# Fitting a nanobody to YtxJ, side chain by side chain

At the very end of the target chain sits a leucine, offering a hydrophobic handhold to all three binding loops of our starting nanobody. The target is the bacillithiol system redox-active protein YtxJ from an Acidobacteriota bacterium. Every structure and binding effect here is a computed best guess, and none has been measured.

Target sequence: MTTYQEIESKTKLEELIRSTREHPLLIFKHSNSCGISNRAFDEFQKYLDTPESASVGNYVIVVQNSREASDELERLTGIRHESPQAILVNKGKAIWSDSHMALKKGLLLDALKNLSL

Starting nanobody: EVQLVESGGGLVQPGGSLRLSCAASDYTSSKYSYGWYRQAPGKGREFVAAINPFGMTFYADSVKGRFTISRDNSKNTVYLQMNSLRAEDTAVYYCAAASFAKGYKVYWGQGTQVTVSS

Backbone model:
């Protein structure tokens, strides 16, 4: 399984968003006390097992661990917070997002088609 | 269609090193993400390392600090330098290539055997 990194602070999130000038990121917002989010997180891990997932840096915000990072992502992208939620960020902008029951391996793979080199 | 040919596998003692190569047939291989996967007998295929067109590299926890992925776009070749090899690294190693362009597909090589044994 391809690893992901957890974003645990507002400062780390800001750094990562700036880094999208160089490379795209997929950020998954997870609520570890929510059954829908747990099922979507299982799908995210299946996505991480694919060769396609290496096309981006993959990160997780566990909302219970850093509400500040979750709030800052909403502020910087303009995408209303949800959990579960996935946001693809490139060059400082959210170029794709989706949430809840839709977050399956196939949808996450399809999101990568929004990238261009 | 991209064809991938792995080479560099073999028999090596614990603690030894090997360098795997993955030669890609497609001239535009610099646009692909490449990964190495491995499969031991009776087990599923597992991720080892990957490198993408943006220069990001990724590693499974079990190989961090021991394996290094790199690419030479002039030779359309991706390498996996494997140091400090252990018996549990014994597997068939597969190269994979993926592109996020329209018509996105994953291409797999045929594999190369790595055996770590005394």
């Amino acid at each position: 399984m391809t690893t992901y990194q957890e974003i645990e602070s507002k400062t780390k999130l800001e750094e990562l968003i700036r880094s999208t000038r160089e490379h795209p990121l997929l950020i998954f917002k997870h609520s570890n006390s929510c059954g829908i989010s747990n099922r979507a997180f299982d799908e995210f891990q299946k996505y991480l097992d694919t060769p396609e997932s290496a096309s981006v840096g993959n990160y997780v915000i566990v909302v219970q661990n850093s509400r500040e990072a979750s709030d800052e992502l909403e502020r910087l992208t303009g995408i209303r917070h949800e959990s579960p939620q996935a946001i693809l960020v490139n060059k400082g902008k959210a170029i794709w997002s989706d949430s809840h029951m839709a977050l399956k391996k196939g949808l996450l793979l399809d999101a990568l088609k929004n990238l261009s080199l | 269609e991209v064809q991938l040919v792995e080479s560099g596998g073999g028999l090596v003692q614990p603690g030894g090193s090997l360098r795997l190569s993955c030669a890609a047939s497609d001239y535009t291989s610099s646009k692909y993400s490449y990964g190495w996967y491995r499969q031991a007998p009776g087990k599923g295929r597992e991720f080892v390392a990957a490198i993408n067109p943006f220069g990001m590299t990724f590693y499974a926890d079990s190989v961090k600090g021991r394996f290094t992925i790199s690419r030479d776009n002039s030779k359309n070749t991706v390498y996996l330098q494997m140091n400090s090899l252990r018996a549990e690294d014994t597997a068939v190693y597969y190269c994979a290539a993926a592109s996020f362009a329209k018509g996105y597909k994953v291409y797999w090589g045929q594999g190369t055997q790595v055996t770590v044994s005394s």

Both chains are numbered sequentially, without an antibody numbering scheme. That leucine, the target's Leu117, meets the binder's Lys31 in the CDR1 loop, Pro53 and Phe54 in CDR2, and Phe100 in CDR3. Much of the remaining interface lies along the target's Pro51 to Gly57. Each variant is built on, and compared with, the best design so far, called the template.

## 1. Positions 33, 59 and 98

Put simply, arginine in place of Ser33, tryptophan in place of Tyr59 and glycine in place of Ala98 are predicted to make this binder stick far less tightly. No reliable pose emerges. Ser33 sits just beside the target's Ala54 and Ser55, where arginine may not fit, and glycine removes the methyl group resting on the target's Pro51 and Glu52.

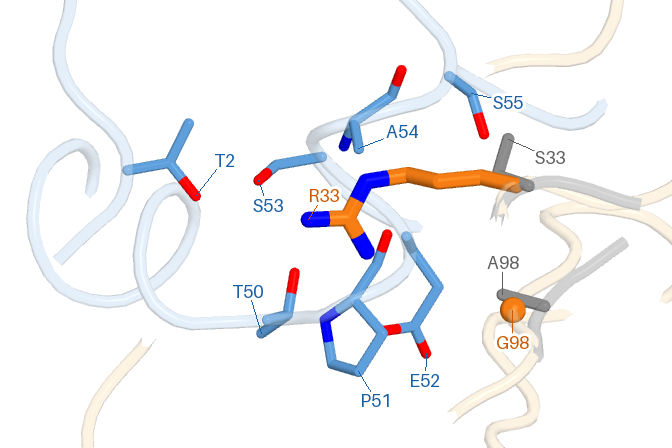
Arg33 and Gly98 overlaid on the template's pose near target Pro51, Glu52 and Ser55, with old side chains gray, new ones orange and target residues blue. These views use one predicted model apiece and draw its polar contacts as dashes; a bond that most other predictions lack is treated as absent in the text.

## 2. Positions 56, 58 and 106

If we put tyrosine in place of Met56, leucine in place of Phe58 and histidine in place of Val106, predicted binding is much poorer. In the template, Met56 and Phe58 both lie against the target's Gly57. Glycine leaves its backbone open to close packing, which these edits may spoil, though the new complex is too uncertain to tell.

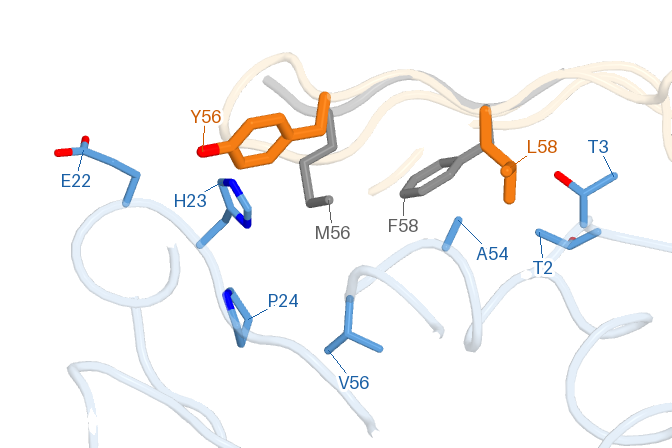
Leu58 and Tyr56 overlaid on the template's pose near target Thr2, His23 and Ala54.

## 3. Positions 52, 98 and 100

According to the prediction, serine in place of Asn52 and tryptophan in place of both Ala98 and Phe100 make the binder worse at holding the target. Serine loses asparagine's hydrogen bond to the backbone of target Ala54. Trp98 gains one to the backbone of target Pro51, but the binder's Tyr37 leaves that proline, suggesting that the added bulk displaces neighbors.

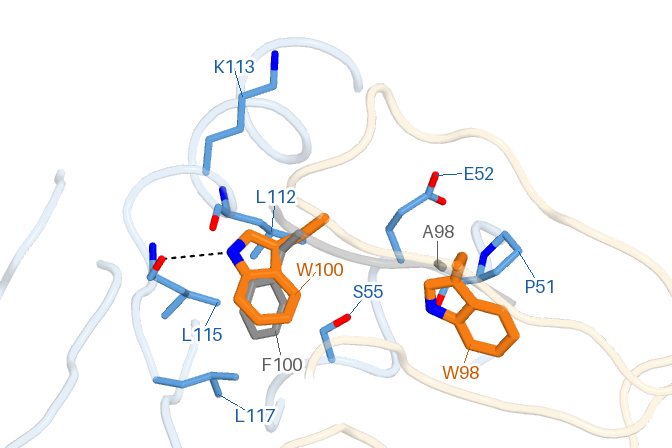
Trp100 and Trp98 with target Pro51, Glu52, Leu112 and Leu117.

## 4. Positions 54, 58 and 104

Isoleucine in place of Phe54, asparagine in place of Phe58 and serine in place of Tyr104 are expected to make the binder stick much less tightly. Three aromatic rings disappear, including the one covering the target's His23, Pro24 and Leu117. Losing so much packing surface may be why the binder finds no settled position.

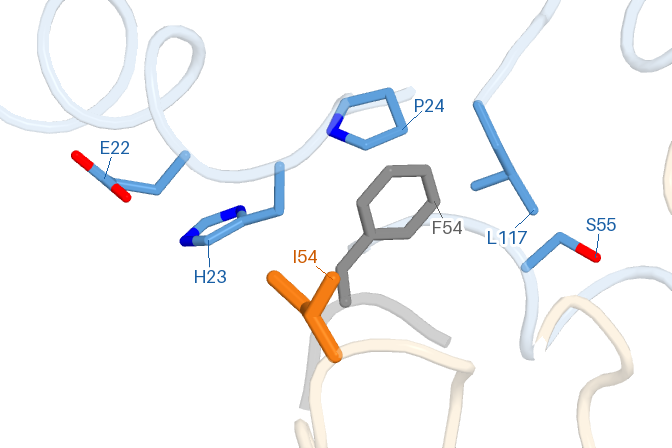
Ile54 overlaid on the template's pose near target His23, Pro24 and Leu117.

## 5. Positions 54, 102 and 106

With tryptophan in place of Phe54, leucine in place of Lys102 and threonine in place of Val106, binding is predicted to be better. The larger ring keeps phenylalanine's partners and also reaches the target's Leu115. Threonine, shaped like valine, still rests on target Pro51 while hydrogen bonding to Glu52 beside it. The binder's Tyr104 gains a hydrogen bond to target Asp110, although its Trp108 leaves the proline. Leu102 makes no lasting contact. This variant becomes the template.

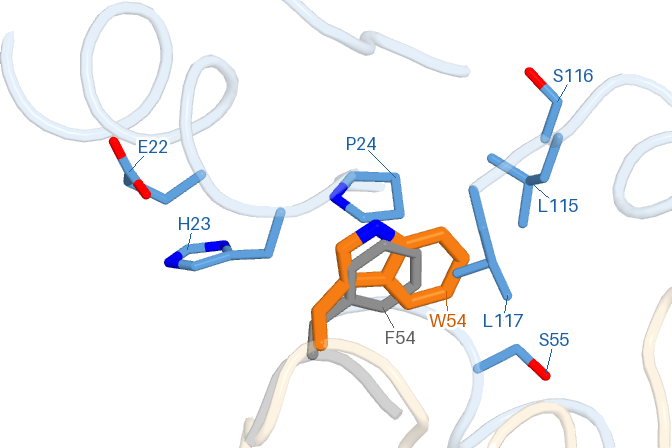
Trp54 with target His23, Pro24, Leu115 and Leu117.

## 6. Positions 54, 59 and 103

In the prediction, arginine in place of Trp54, leucine in place of Tyr59 and phenylalanine in place of Gly103 leave the binder far worse at holding the target. There is no dependable complex to inspect, but charged arginine seems a poor match for the two target leucines that Trp54 covers.

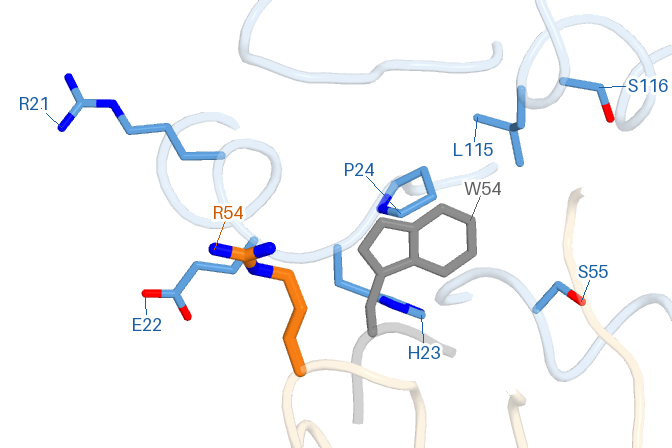
Arg54 with target His23, Pro24 and Leu115.

## 7. Positions 52, 54 and 103

Put simply, methionine in place of Asn52, lysine in place of Trp54 and asparagine in place of Gly103 make the modelled binder stick far less tightly. Its placement becomes uncertain. Methionine's side chain cannot reproduce Asn52's hydrogen bonds to the target backbone, and lysine lacks tryptophan's broad face, so either could be responsible.

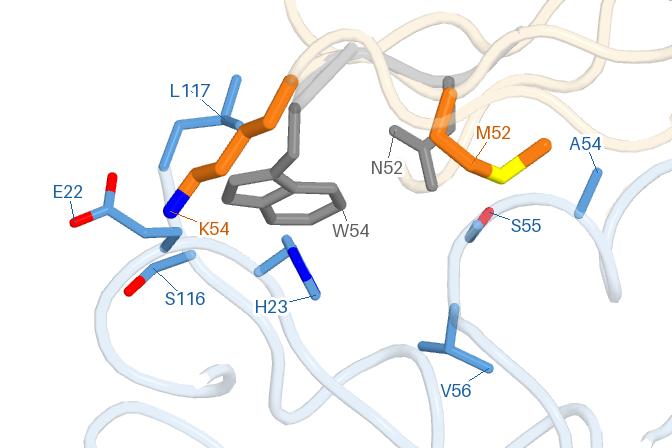
Met52 and Lys54 overlaid on the template's pose near target His23, Ala54 and Ser55.

## 8. Positions 100, 103 and 104

If the binder has isoleucine in place of Phe100, alanine in place of Gly103 and asparagine in place of Tyr104, binding is expected to be poorer. Ile100 keeps the target's Leu112 and Leu115 but misses its Leu117. Asn104 only grazes the surface, giving up tyrosine's hydrogen bonds to the target's Asp110 and Gly106 backbone. Shorter reach is a plausible cause.

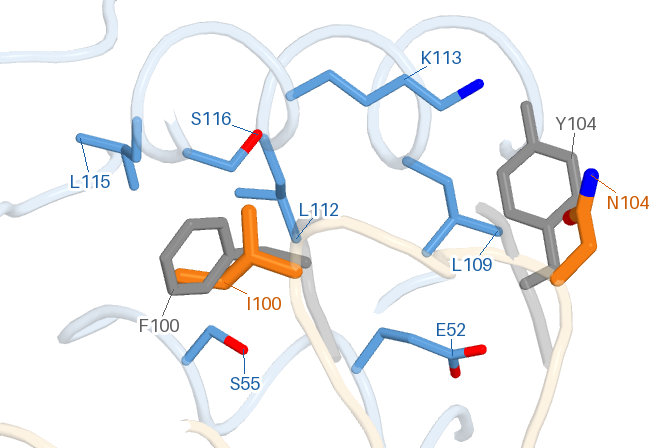
Ile100 and Asn104 with target Glu52, Leu109, Leu112 and Leu115.

## 9. Positions 33, 98 and 101

According to the prediction, threonine in place of Ser33, valine in place of Ala98 and aspartate in place of Ala101 make the binder better at holding the target. Where serine only brushes the target's Ala54 and Ser55, threonine packs against the first and hydrogen bonds to the second. Val98 stays on target Pro51 and Glu52, perhaps filling the space more fully, while Asp101 has no steady partner. All three edits enter the template.

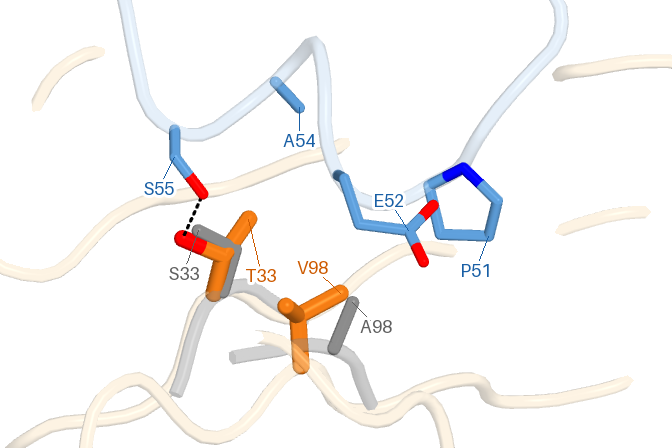
Val98 and Thr33 with target Pro51, Glu52, Ala54 and Ser55.

## 10. Positions 50, 58 and 103

Glycine in place of Ala50, tryptophan in place of Phe58 and lysine in place of Gly103 are predicted to make the binder stick much less tightly. Lys103 forms a salt bridge with target Asp110 but also approaches the like charge of target Lys113. Trp58 shifts from the target's Gly57 to its Val56, and the binder's Tyr37 and Thr106 both lose target Pro51. The salt bridge apparently cannot compensate.

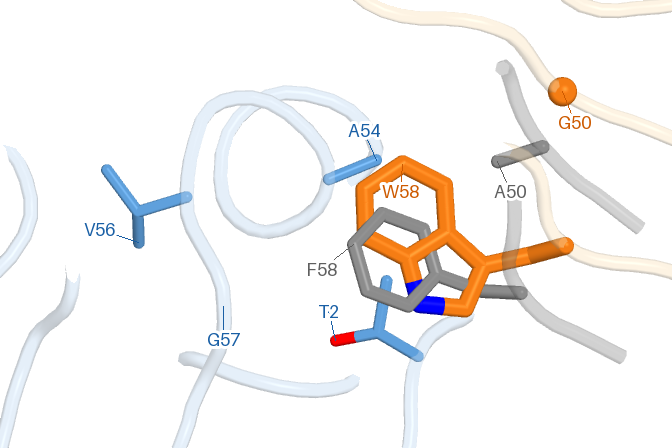
Trp58 and Gly50 with target Ala54, Val56 and Gly57.

## 11. Positions 31, 33 and 56

With methionine in place of Lys31, tyrosine in place of Thr33 and leucine in place of Met56, computed binding is far poorer. No convincing pose appears. Thr33 lies close against the target's Ala54 and Ser55, so tyrosine may simply be too big, as arginine may be in variant 1.

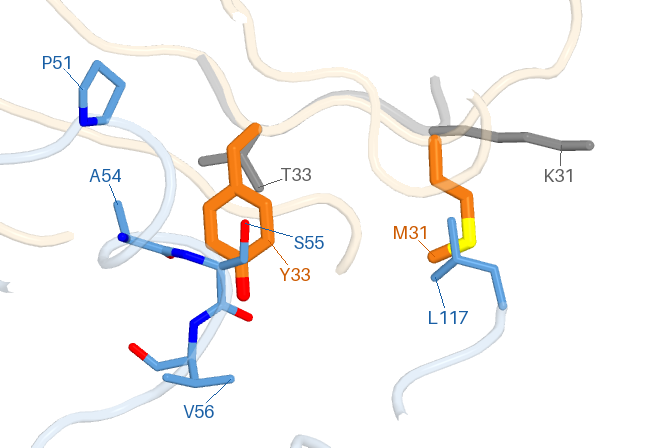
Tyr33 and Met31 overlaid on the template's pose near target Ala54, Ser55 and Leu117.

## 12. Positions 54, 58 and 100

In the prediction, tyrosine in place of both Trp54 and Phe58, with leucine in place of Phe100, makes the binder worse at holding the target. Tyr58 adds hydrogen bonds to the target backbone at Val56 and Asn58. However, binder positions 31, 53, 54 and 100 all release the target's Leu117, which probably outweighs that gain.

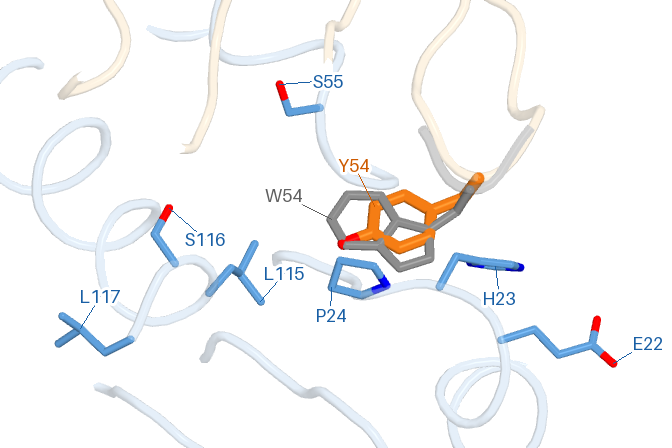
Tyr54 with target His23, Pro24, Leu115 and Leu117.

## 13. Positions 33, 52 and 104

Put simply, histidine in place of Thr33, valine in place of Asn52 and leucine in place of Tyr104 are expected to loosen the binder's grip greatly. The pose is unresolved. A likely reason is that the side chains hydrogen bonding to the target's Ser55 and Ala54 are removed together.

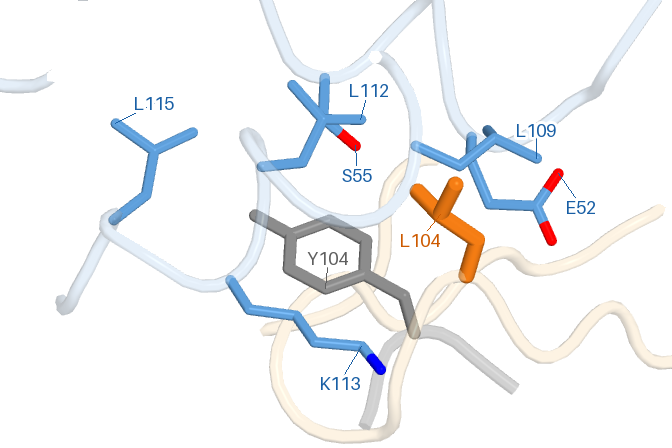
Leu104 overlaid on the template's pose near target Glu52, Leu112 and Lys113.

## 14. Positions 52, 100 and 106

If we put serine in place of Asn52 and leucine in place of both Phe100 and Thr106, predicted binding is poorer. Ser52 again misses the backbone of target Ala54, and Leu106 has no hydroxyl to offer target Glu52. The target's Leu117 also loses touch with binder positions 53, 54 and 100, so both polar and hydrophobic losses may contribute.

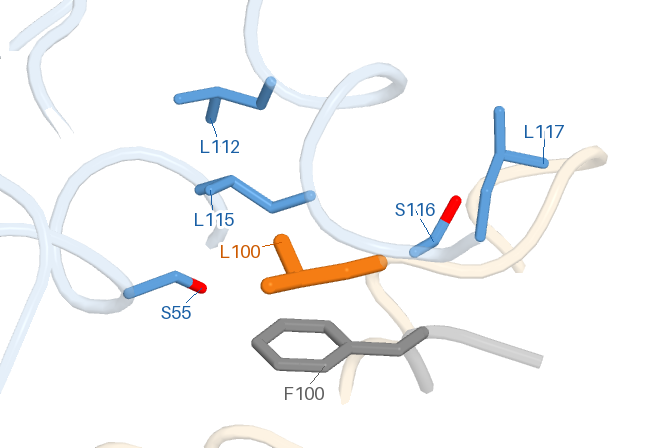
Leu100 with target Ser55, Leu115 and Leu117.

## 15. Positions 31, 56 and 104

According to the prediction, valine in place of Lys31, tyrosine in place of Met56 and arginine in place of Tyr104 make the binder much worse at holding the target. Tyr104 lies against the target's Glu52 and Lys113, so arginine could meet repulsion as well as attraction. Without a trustworthy pose, the cause stays open.

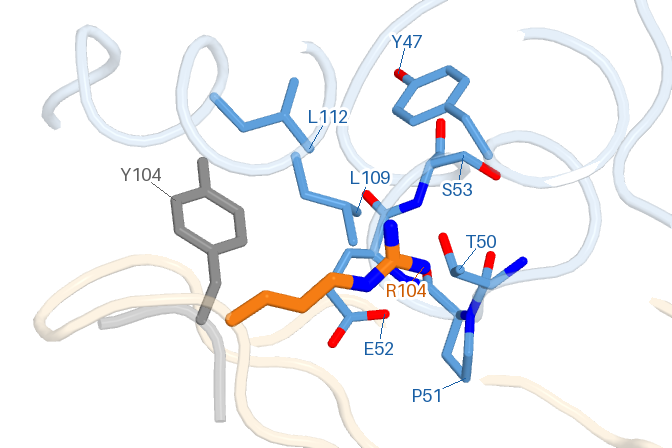
Arg104 overlaid on the template's pose near target Glu52, Leu109 and Leu112.

## 16. Positions 53, 58 and 104

Isoleucine in place of Pro53, serine in place of Phe58 and asparagine in place of Tyr104 make the modelled binder stick far less tightly. Ser58 abandons the target's Ala54 and Gly57, while Ile53 only skims target Leu117 and the neighboring Trp54 loses it. Asn104 keeps tyrosine's partners and hydrogen bonds to the backbone of target Leu109, so the damage seems to lie in CDR2.

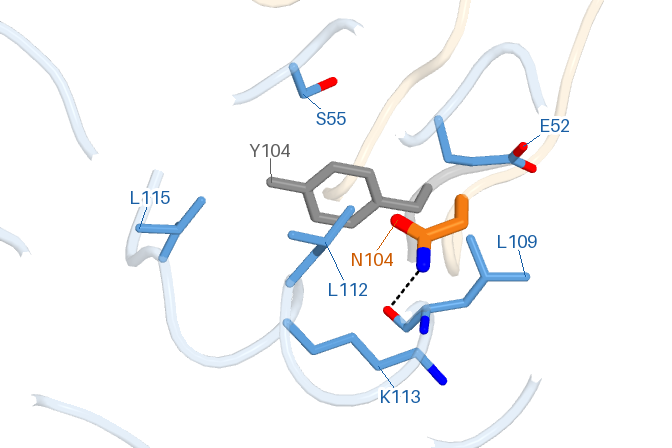
Asn104 with target Glu52, Leu109 and Lys113.

## 17. Positions 54, 58 and 103

With arginine in place of Trp54 and leucine in place of both Phe58 and Gly103, binding is expected to be much poorer. The binder cannot be placed with confidence. CDR2 presumably misses its flat rings, and Leu103 may crowd the target's Lys113.

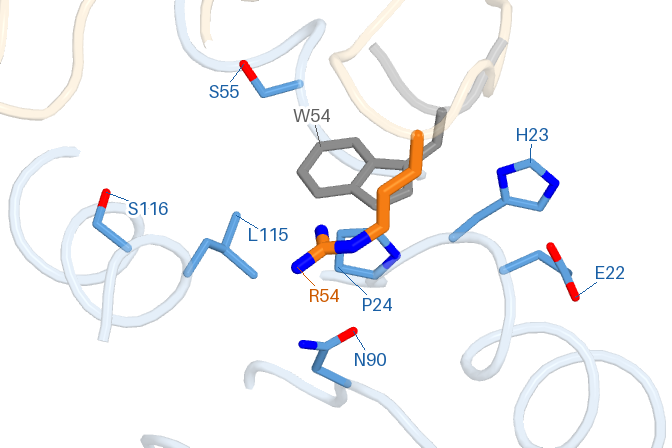
Arg54 with target Glu22, His23, Pro24 and Leu115.

## 18. Positions 98, 100 and 106

In the prediction, histidine in place of Val98, leucine in place of Phe100 and phenylalanine in place of Thr106 leave the binder far worse at holding the target. Both new rings touch the target's Pro51, but the hydrogen bond to its Glu52 is gone. The binder's Tyr37 loses that proline, and its Thr33 loses target Ala54 and Ser55, as though the rings prop the surfaces apart.

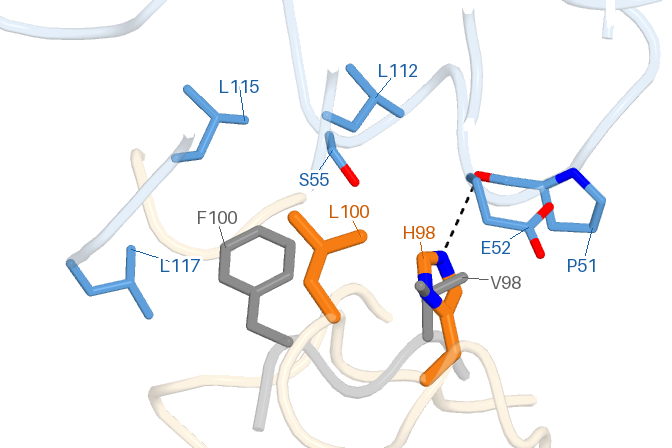
Leu100 and His98 with target Pro51, Glu52, Leu112 and Leu115.

## 19. Positions 56, 100 and 104

Put simply, glutamine in place of Met56, leucine in place of Phe100 and isoleucine in place of Tyr104 are predicted to make this binder stick more tightly. Glutamine, similar in length to methionine, gives up target Gly57 but adds a hydrogen bond to target His23. Ile104 keeps the target's Glu52 and Lys113 and reaches its hydrophobic Leu112. Leu100 loses target Leu117 and also appears in three losing variants, so it may merely be tolerated. This variant becomes the template.

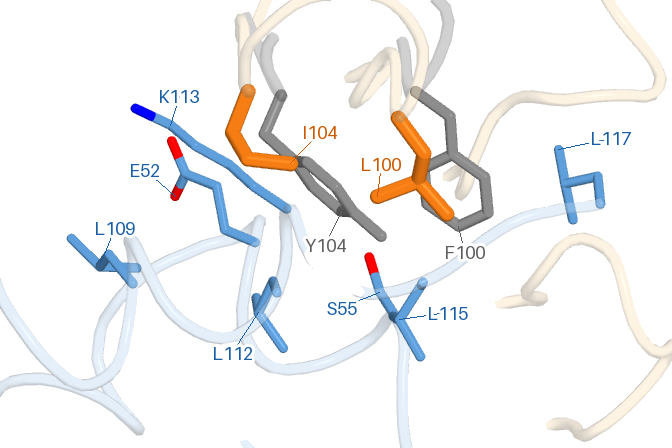
Ile104 and Leu100 with target Glu52, Ser55, Leu112 and Lys113.

## The resulting design

Variant 19 is the best overall, combining its own edits with those of variants 5 and 9. It is predicted to bind far better than the starting nanobody, through a confidently modelled interface.

Final sequence: EVQLVESGGGLVQPGGSLRLSCAASDYTSSKYTYGWYRQAPGKGREFVAAINPWGQTFYADSVKGRFTISRDNSKNTVYLQMNSLRAEDTAVYYCAAVSLDLGIKTYWGQGTQVTVSS

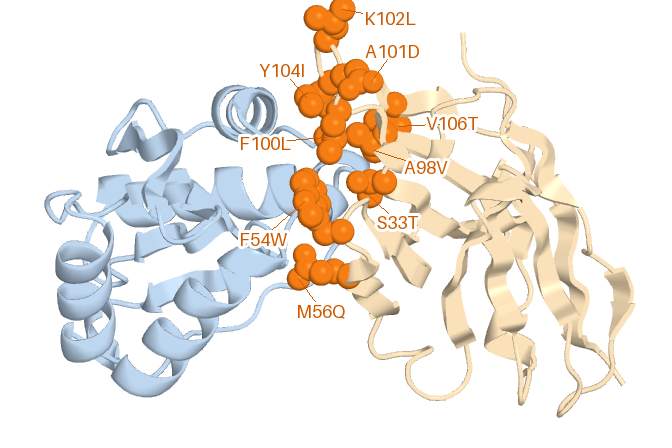
The whole final complex, with the target pale blue, the binder pale orange and side chains that differ from the start as orange spheres.

## What this target wants

Because the edits come in threes, preferences at single positions are inferences. The predictions favor a broad aromatic at binder position 54, where tryptophan spans the target's His23, Pro24, Leu115 and Leu117, with the binder's Lys31 and Pro53 helping to cover that last leucine. They also favor phenylalanine at 58, against target Ala54 and Gly57, and asparagine at 52, bonded to the nearby target backbone. Every variant replacing either one fares worse.

Along the target's Pro51 to Ser55, compact branched side chains do best: valine at binder position 98 for packing, and threonine at 33 and 106 for packing plus a hydrogen bond. The best design also pairs glutamine at 56 with target His23, and isoleucine at 104 with target Leu112.

The predictions argue against bulky side chains at binder positions 33, 98 and 106, positive charge at 54, and replacing the binder's Gly103. They also discourage gaining a hydrogen bond or salt bridge at the price of broadly uncovering the target's Pro51 or Leu117.